# Shaping a nanobody against inositol-1-monophosphatase

A lysine projects from a helix of Pseudovibrio inositol-1-monophosphatase, our target, offering a binder both a positive tip to pair with and a hydrocarbon stem to lean on. Our starting binder, a nanobody, meets it with acidic and hydrophobic side chains. Every structure and binding effect here is computed, not measured.

Target sequence: MHQEILAKARFIAEEAGAFALKAFHERDKLQIDSKGLLDYVSEADREVERRVKKALCLAFPEHGFKGEESGGALVAPCWVVDPIDGTTNFLYGRPDFCISMAFVDEKGPAVAVVHAPVHRRTMYAVRGVGAFENGKRLQPRSACDHELVVNLCFNYKRDNDVDFLSKVNQLVELKHQIRICGSAAWALCQAASGQVDGAYNGCVNSWDVLGGQLICAEAGLEVGPYVYEQGSVYAYPKGSVLKDTLVPYL

Starting nanobody: EVQLVESGGGVVQPGGSLRLSCAASGFTFSSSIMYWYRQAAGIERELIAAIYSNGTTLYVDSVKGRFTISRDNSENTMYLQMNSLRAEDTGLYYCATDYNPDPTDFREYWGQGTLVTVSS

Residues are numbered sequentially along each chain, without an antibody scheme. Each mutant is made from, and compared with, the best design so far, which we call the template.

## Y52F

Binder Y52, in CDR2, rests against target F11 and E15, and phenylalanine removes only its hydroxyl. Is this mutant worth synthesizing for tighter binding?

No, it is predicted to bind far worse, and the template stays. No reliable bound arrangement emerges, so contacts cannot explain why so small a change costs so much here.

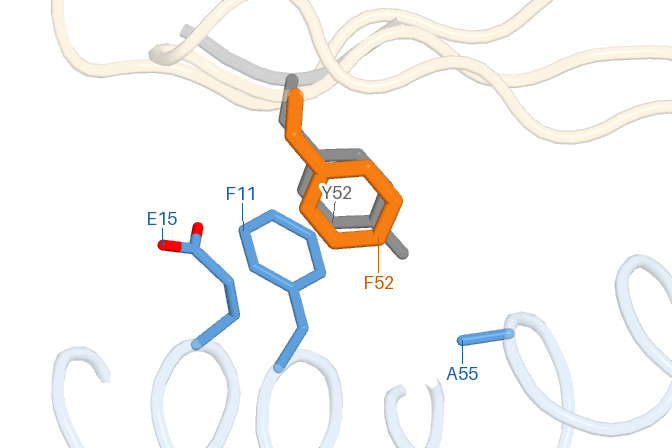
Y52F beside target F11, E15 and A55, with the old side chain gray, the new one orange and target residues blue. Each close-up shows one of several predicted models, with close polar atoms joined by dashes; the discussion ignores those that don't recur across predictions.

## Y52L

Leucine replaces the same binder ring, beside target F11 and E15, with a smaller, branched group. Does this substitution enhance affinity, reduce it or leave it alone?

It sharply reduces predicted affinity, and we keep Y52. The nanobody again has no dependable placement. Perhaps leucine cannot supply the broad surface of a ring.

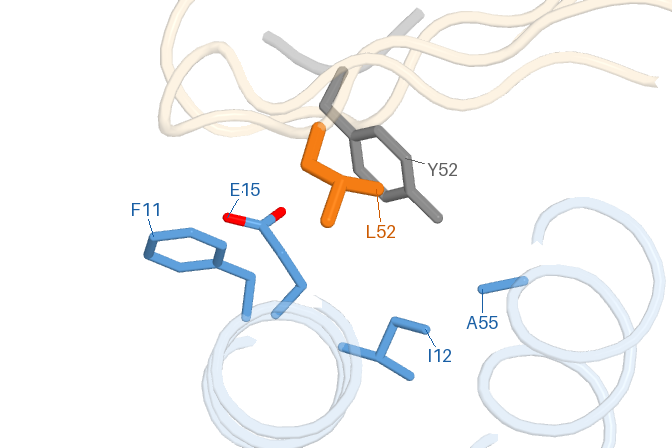
Y52L with target F11, I12, E15 and A55.

## N54S and N100Y

Binder N54 in CDR2 grazes target F11, while N100 in CDR3 hydrogen-bonds to target R51. How would you characterise binding with serine and tyrosine in their places?

Predicted binding improves, and this mutant becomes the template. S54 only brushes target F11 and E15, whereas Y100 trades the hydrogen bond for packing against target F19 and K22. Covering that ring and lysine stem plausibly helps, though the two substitutions are not tested apart.

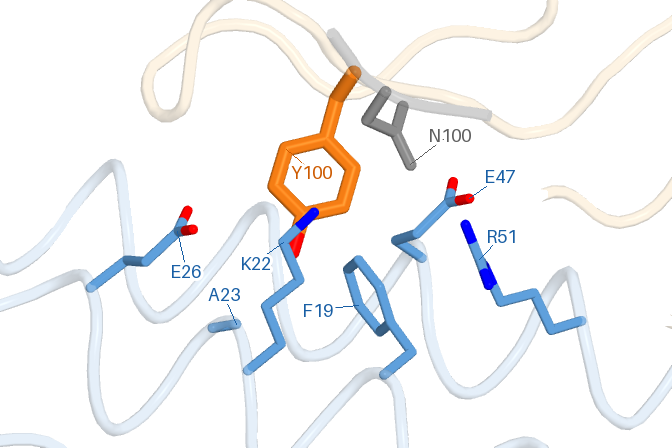
N100Y among target F19, K22, A23, E26, E47 and R51.

## Y35V and D98E

Binder Y35 in CDR1 leans on target K54. Binder D98 in CDR3 forms a salt bridge to that lysine, meets target R51 through packing and a backbone hydrogen bond, and lies near the like charge of target E47. Is binding preserved when valine shortens the first and glutamate lengthens the second?

No, modelled binding falls steeply, and the template stands. No trustworthy complex is found. The fit around the lysine may depend on side-chain reach, but either substitution could be responsible.

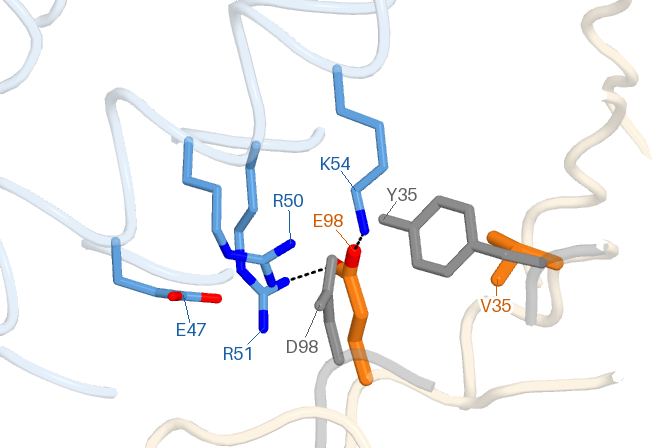
D98E and Y35V with target E47, R50, R51 and K54.

## I33T and F106D

Binder I33 in CDR1 just reaches target R51, and F106 in CDR3 nestles among target F19, Y40, E43, A44 and E47. Would threonine and aspartate at these positions disrupt binding?

Yes, severely in the prediction, so neither is kept. Neither new residue holds a lasting contact, and binder Y100 and P103 lose their packing against target K22 and L30, respectively. A likely cause is exchanging a large ring for a negative charge beside two glutamates, although I33T may contribute.

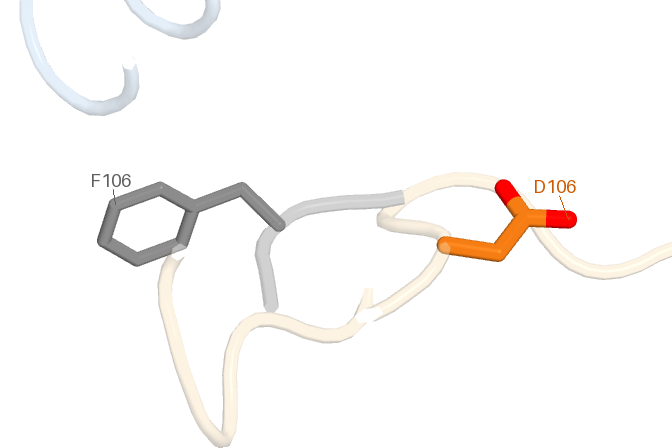
F106D, with the old binder laid onto the new pose.

## I33V and T56N

Binder I33 skims target R51, and T56 in CDR2 sits against target F11. Would valine at 33 and asparagine at 56 strengthen the grip?

Yes, the computed grip is stronger, and both enter the template. V33 has no consistent contact, and N56 still meets target F11. Elsewhere, binder S54 gains a hydrogen bond to target E15, and binder L58 gains packing against target F11 and A59. The pair may let CDR2 settle more closely.

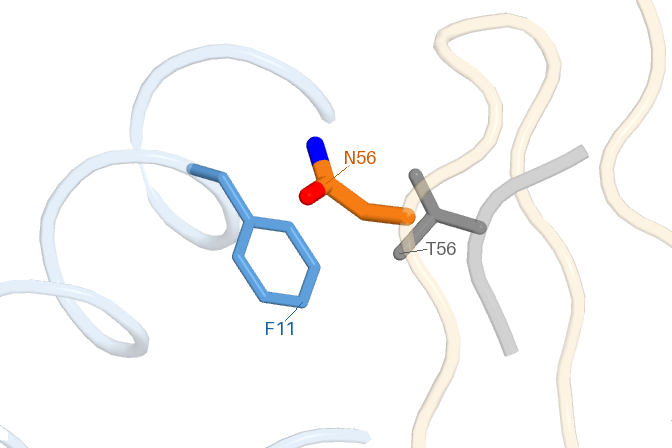
T56N beside target F11.

## D98N and E108R

Binder D98 now makes salt bridges to target R50 and K54, keeps its backbone hydrogen bond to R51 and remains near E47. Binder E108, also in CDR3, pairs with target K54. Is a mutant that neutralises the first acid and reverses the second worth making for tighter binding?

No, it is expected to bind far worse, and both acids stay. It yields no convincing complex, probably because the loop loses its charge match to this basic patch.

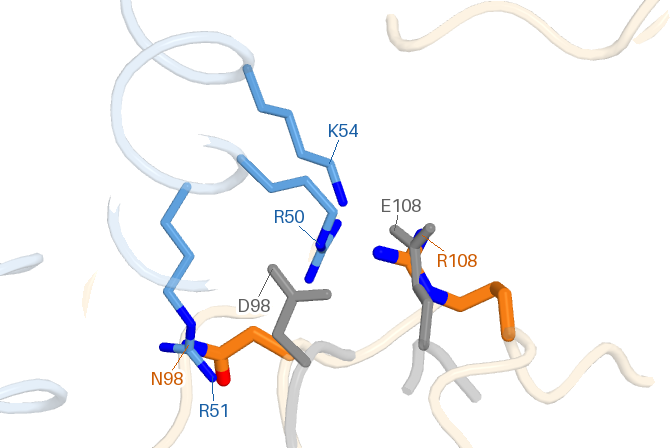
D98N and E108R laid onto the earlier design's pose, with target R50, R51 and K54.

## N56L and L58W

Binder N56 touches target F11, and binder L58 in CDR2 fits among target K8, F11, A55, L58 and A59. With leucine at 56 and tryptophan at 58, is the mutant affinity-enhancing, affinity-reducing or neutral?

It is strongly affinity-reducing in the model and is set aside. Its placement is uncertain. Tryptophan may overfill a space that suits leucine, though N56L could also be at fault.

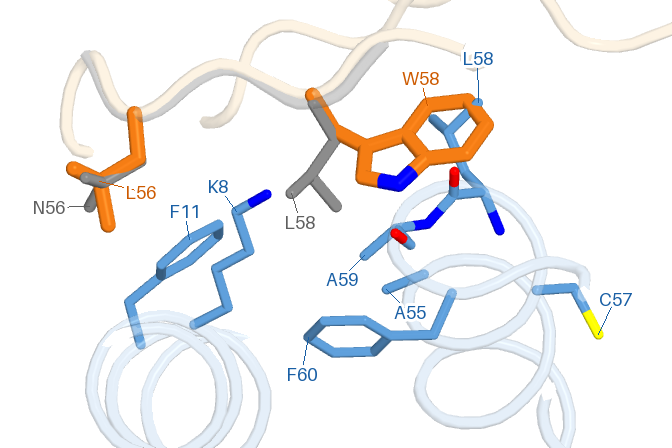
L58W and N56L laid onto the earlier design's pose, with target K8, F11, A55, C57, L58, A59 and F60.

## P103A

Binder P103 in CDR3 has no persistent target contact in this template. What happens to binding when alanine frees its backbone?

Predicted binding is about the same, so proline stays. A103 lies against target L30 and Y40, and binder S54 gains a backbone hydrogen bond to target E15. These added contacts bring no evident benefit.

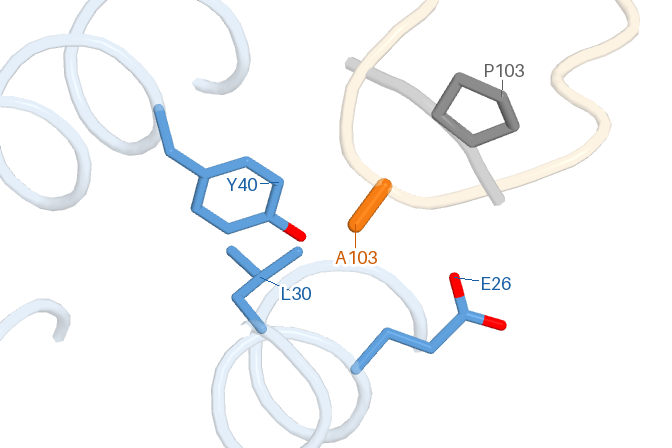
P103A with target E26, L30 and Y40, the old binder laid onto the new pose.

## Y52F

Binder Y52 still rests on target F11 and E15, in a template now carrying I33V, N54S, T56N and N100Y. Is binding preserved without its hydroxyl?

It is preserved and improved in the prediction, and F52 joins the template. The ring keeps both contacts and adds target I12. Target E15 loses its hydrogen bond to binder S54 but gains hydrogen bonds to binder S53, including through the backbone, and packing from binder V33. The intervening substitutions probably seat the loop so that a less polar ring fits. A substitution's effect can reverse with its surroundings.

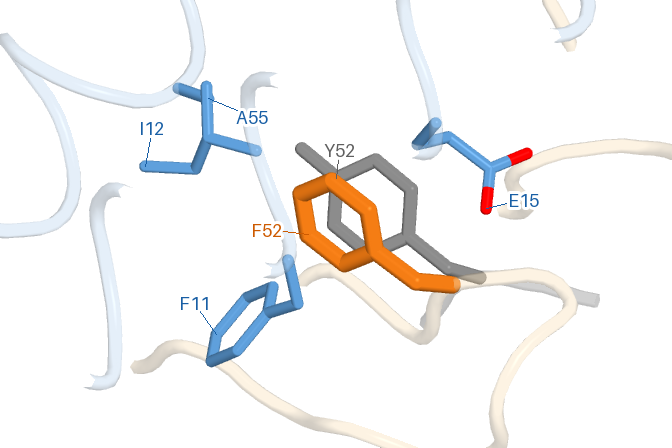
Y52F with target F11, I12, E15 and A55.

## S32A

Binder S32 in CDR1 makes only glancing contact with target E15. Would alanine disrupt binding?

No, modelled binding looks undisturbed, and the template is unchanged. A32 is just as peripheral, suggesting that the hydroxyl contributes little.

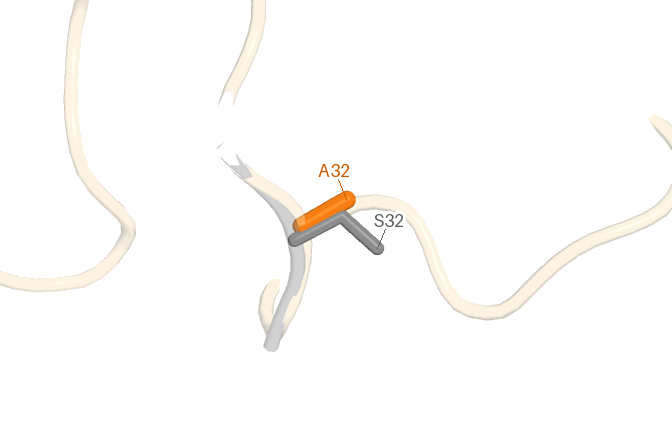
A close-up of S32A.

## P103T and F106W

Binder P103 now lies against target L30 and Y40, while F106 remains among target F19, Y40, E43, A44 and E47. Would threonine and the larger tryptophan tighten the hold?

No, predicted binding stays roughly where it is, and neither is adopted. T103 has no stable contact, while W106 keeps the ring's partners and adds target A23. The pocket seems to accept a larger aromatic, though a gain and a loss could be cancelling.

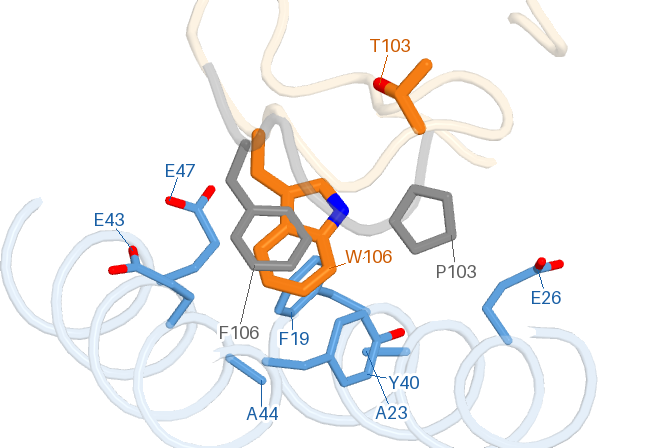
F106W and P103T with target F19, A23, E26, Y40, E43, A44 and E47.

## E108Q

Binder E108 forms a salt bridge with target K54, and glutamine offers a similar shape without charge. Is this one worth synthesizing for a tighter binder?

No, it is predicted to bind worse, so E108 remains. Q108 scarcely meets the lysine, which suggests that the charge itself matters.

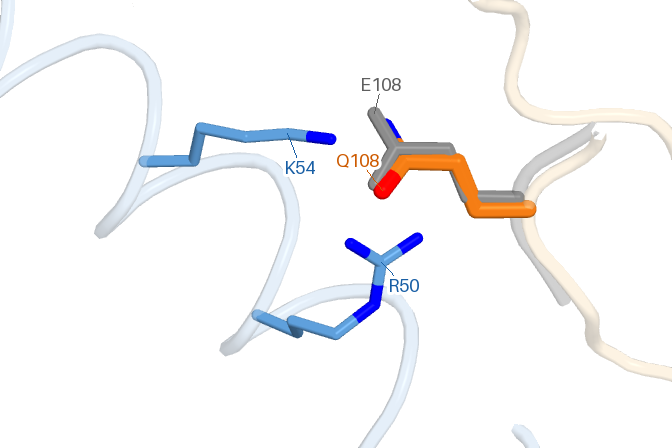
E108Q near target R50 and K54.

## Y99T

Binder Y99 in CDR3 only brushes target R51. How would you classify the effect of the much smaller threonine on affinity?

It is about neutral as computed, and we keep the template. T99 makes the same faint contact, so the ring probably does little at the interface.

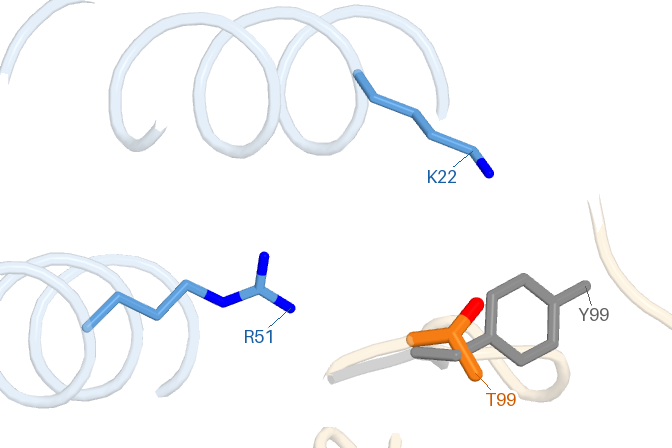
Y99T with target K22 and R51.

## S53D

Binder S53 in CDR2 hydrogen-bonds to target E15, including through the backbone. How does binding fare with aspartate here?

Predicted binding is greatly impaired, and serine stays. D53 loses those bonds and sets a negative charge beside the glutamate. Binder S54 regains its bond to E15, but binder V33, F52 and L58 lose contact with target E15, I12 and K8, respectively. Repulsion probably displaces the loop.

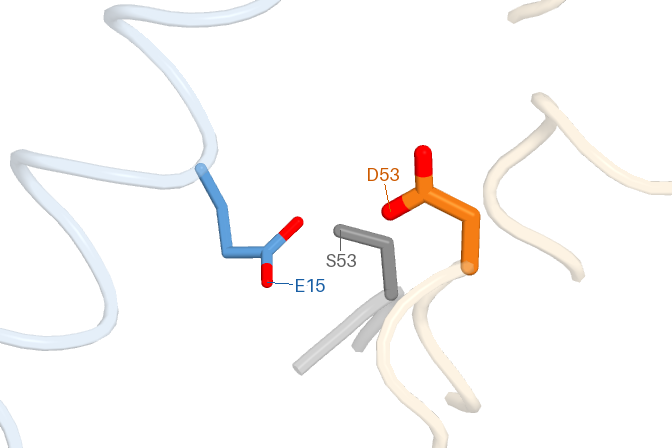
S53D beside target E15.

## Y35R and Y59R

Binder Y35 presses against target K54, while Y59 in CDR2 lightly touches target L58. Does binding survive two arginines?

No, it drops greatly in the prediction, and neither is carried forward. No credible bound arrangement appears. A positive charge at 35 could repel the target lysine, but its effect is not separated from that of Y59R.

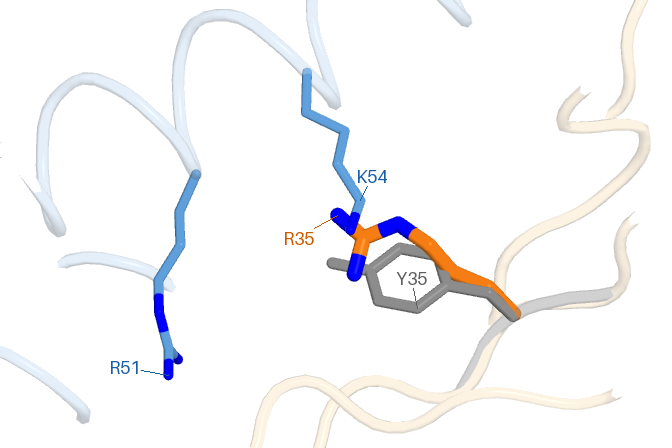
Y35R laid onto the earlier design's pose, with target R51 and K54.

## What this target wants from a binder

The best design carries I33V, Y52F, N54S, T56N and N100Y. It is predicted to bind far better than the start, with a confidently modelled interface.

Final nanobody: EVQLVESGGGVVQPGGSLRLSCAASGFTFSSSVMYWYRQAAGIERELIAAIFSSGNTLYVDSVKGRFTISRDNSENTMYLQMNSLRAEDTGLYYCATDYYPDPTDFREYWGQGTLVTVSS

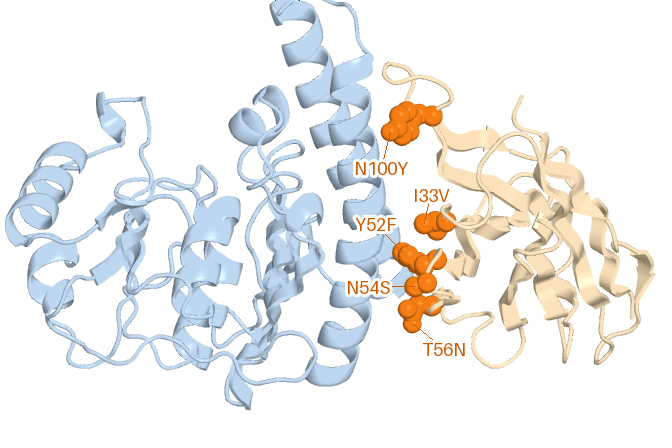
The whole final complex, with the target pale blue, the binder pale orange and side chains that differ from the start as orange spheres.

Around target R50 and K54, the predictions favor acids at binder 98 and 108, with tyrosine at 35 against the lysine. Of these, only 108 is tested alone. They also favor aromatic rings near target F19: tyrosine at binder 100 and phenylalanine at 106, where tryptophan appears tolerable.

Along target F11, the favored binder residues are a compact leucine at 58 and phenylalanine at 52, the latter only in the template with V33, S54, N56 and Y100. Facing target E15, binder 53 suits a small, neutral hydrogen-bond donor. Binder 32, 99 and 103 seem indifferent to the substitutions tried.

The predictions argue against placing acids beside the target's glutamates, removing negative charge or adding positive charge near its basic patch, and adding bulk at binder 56 and 58 together.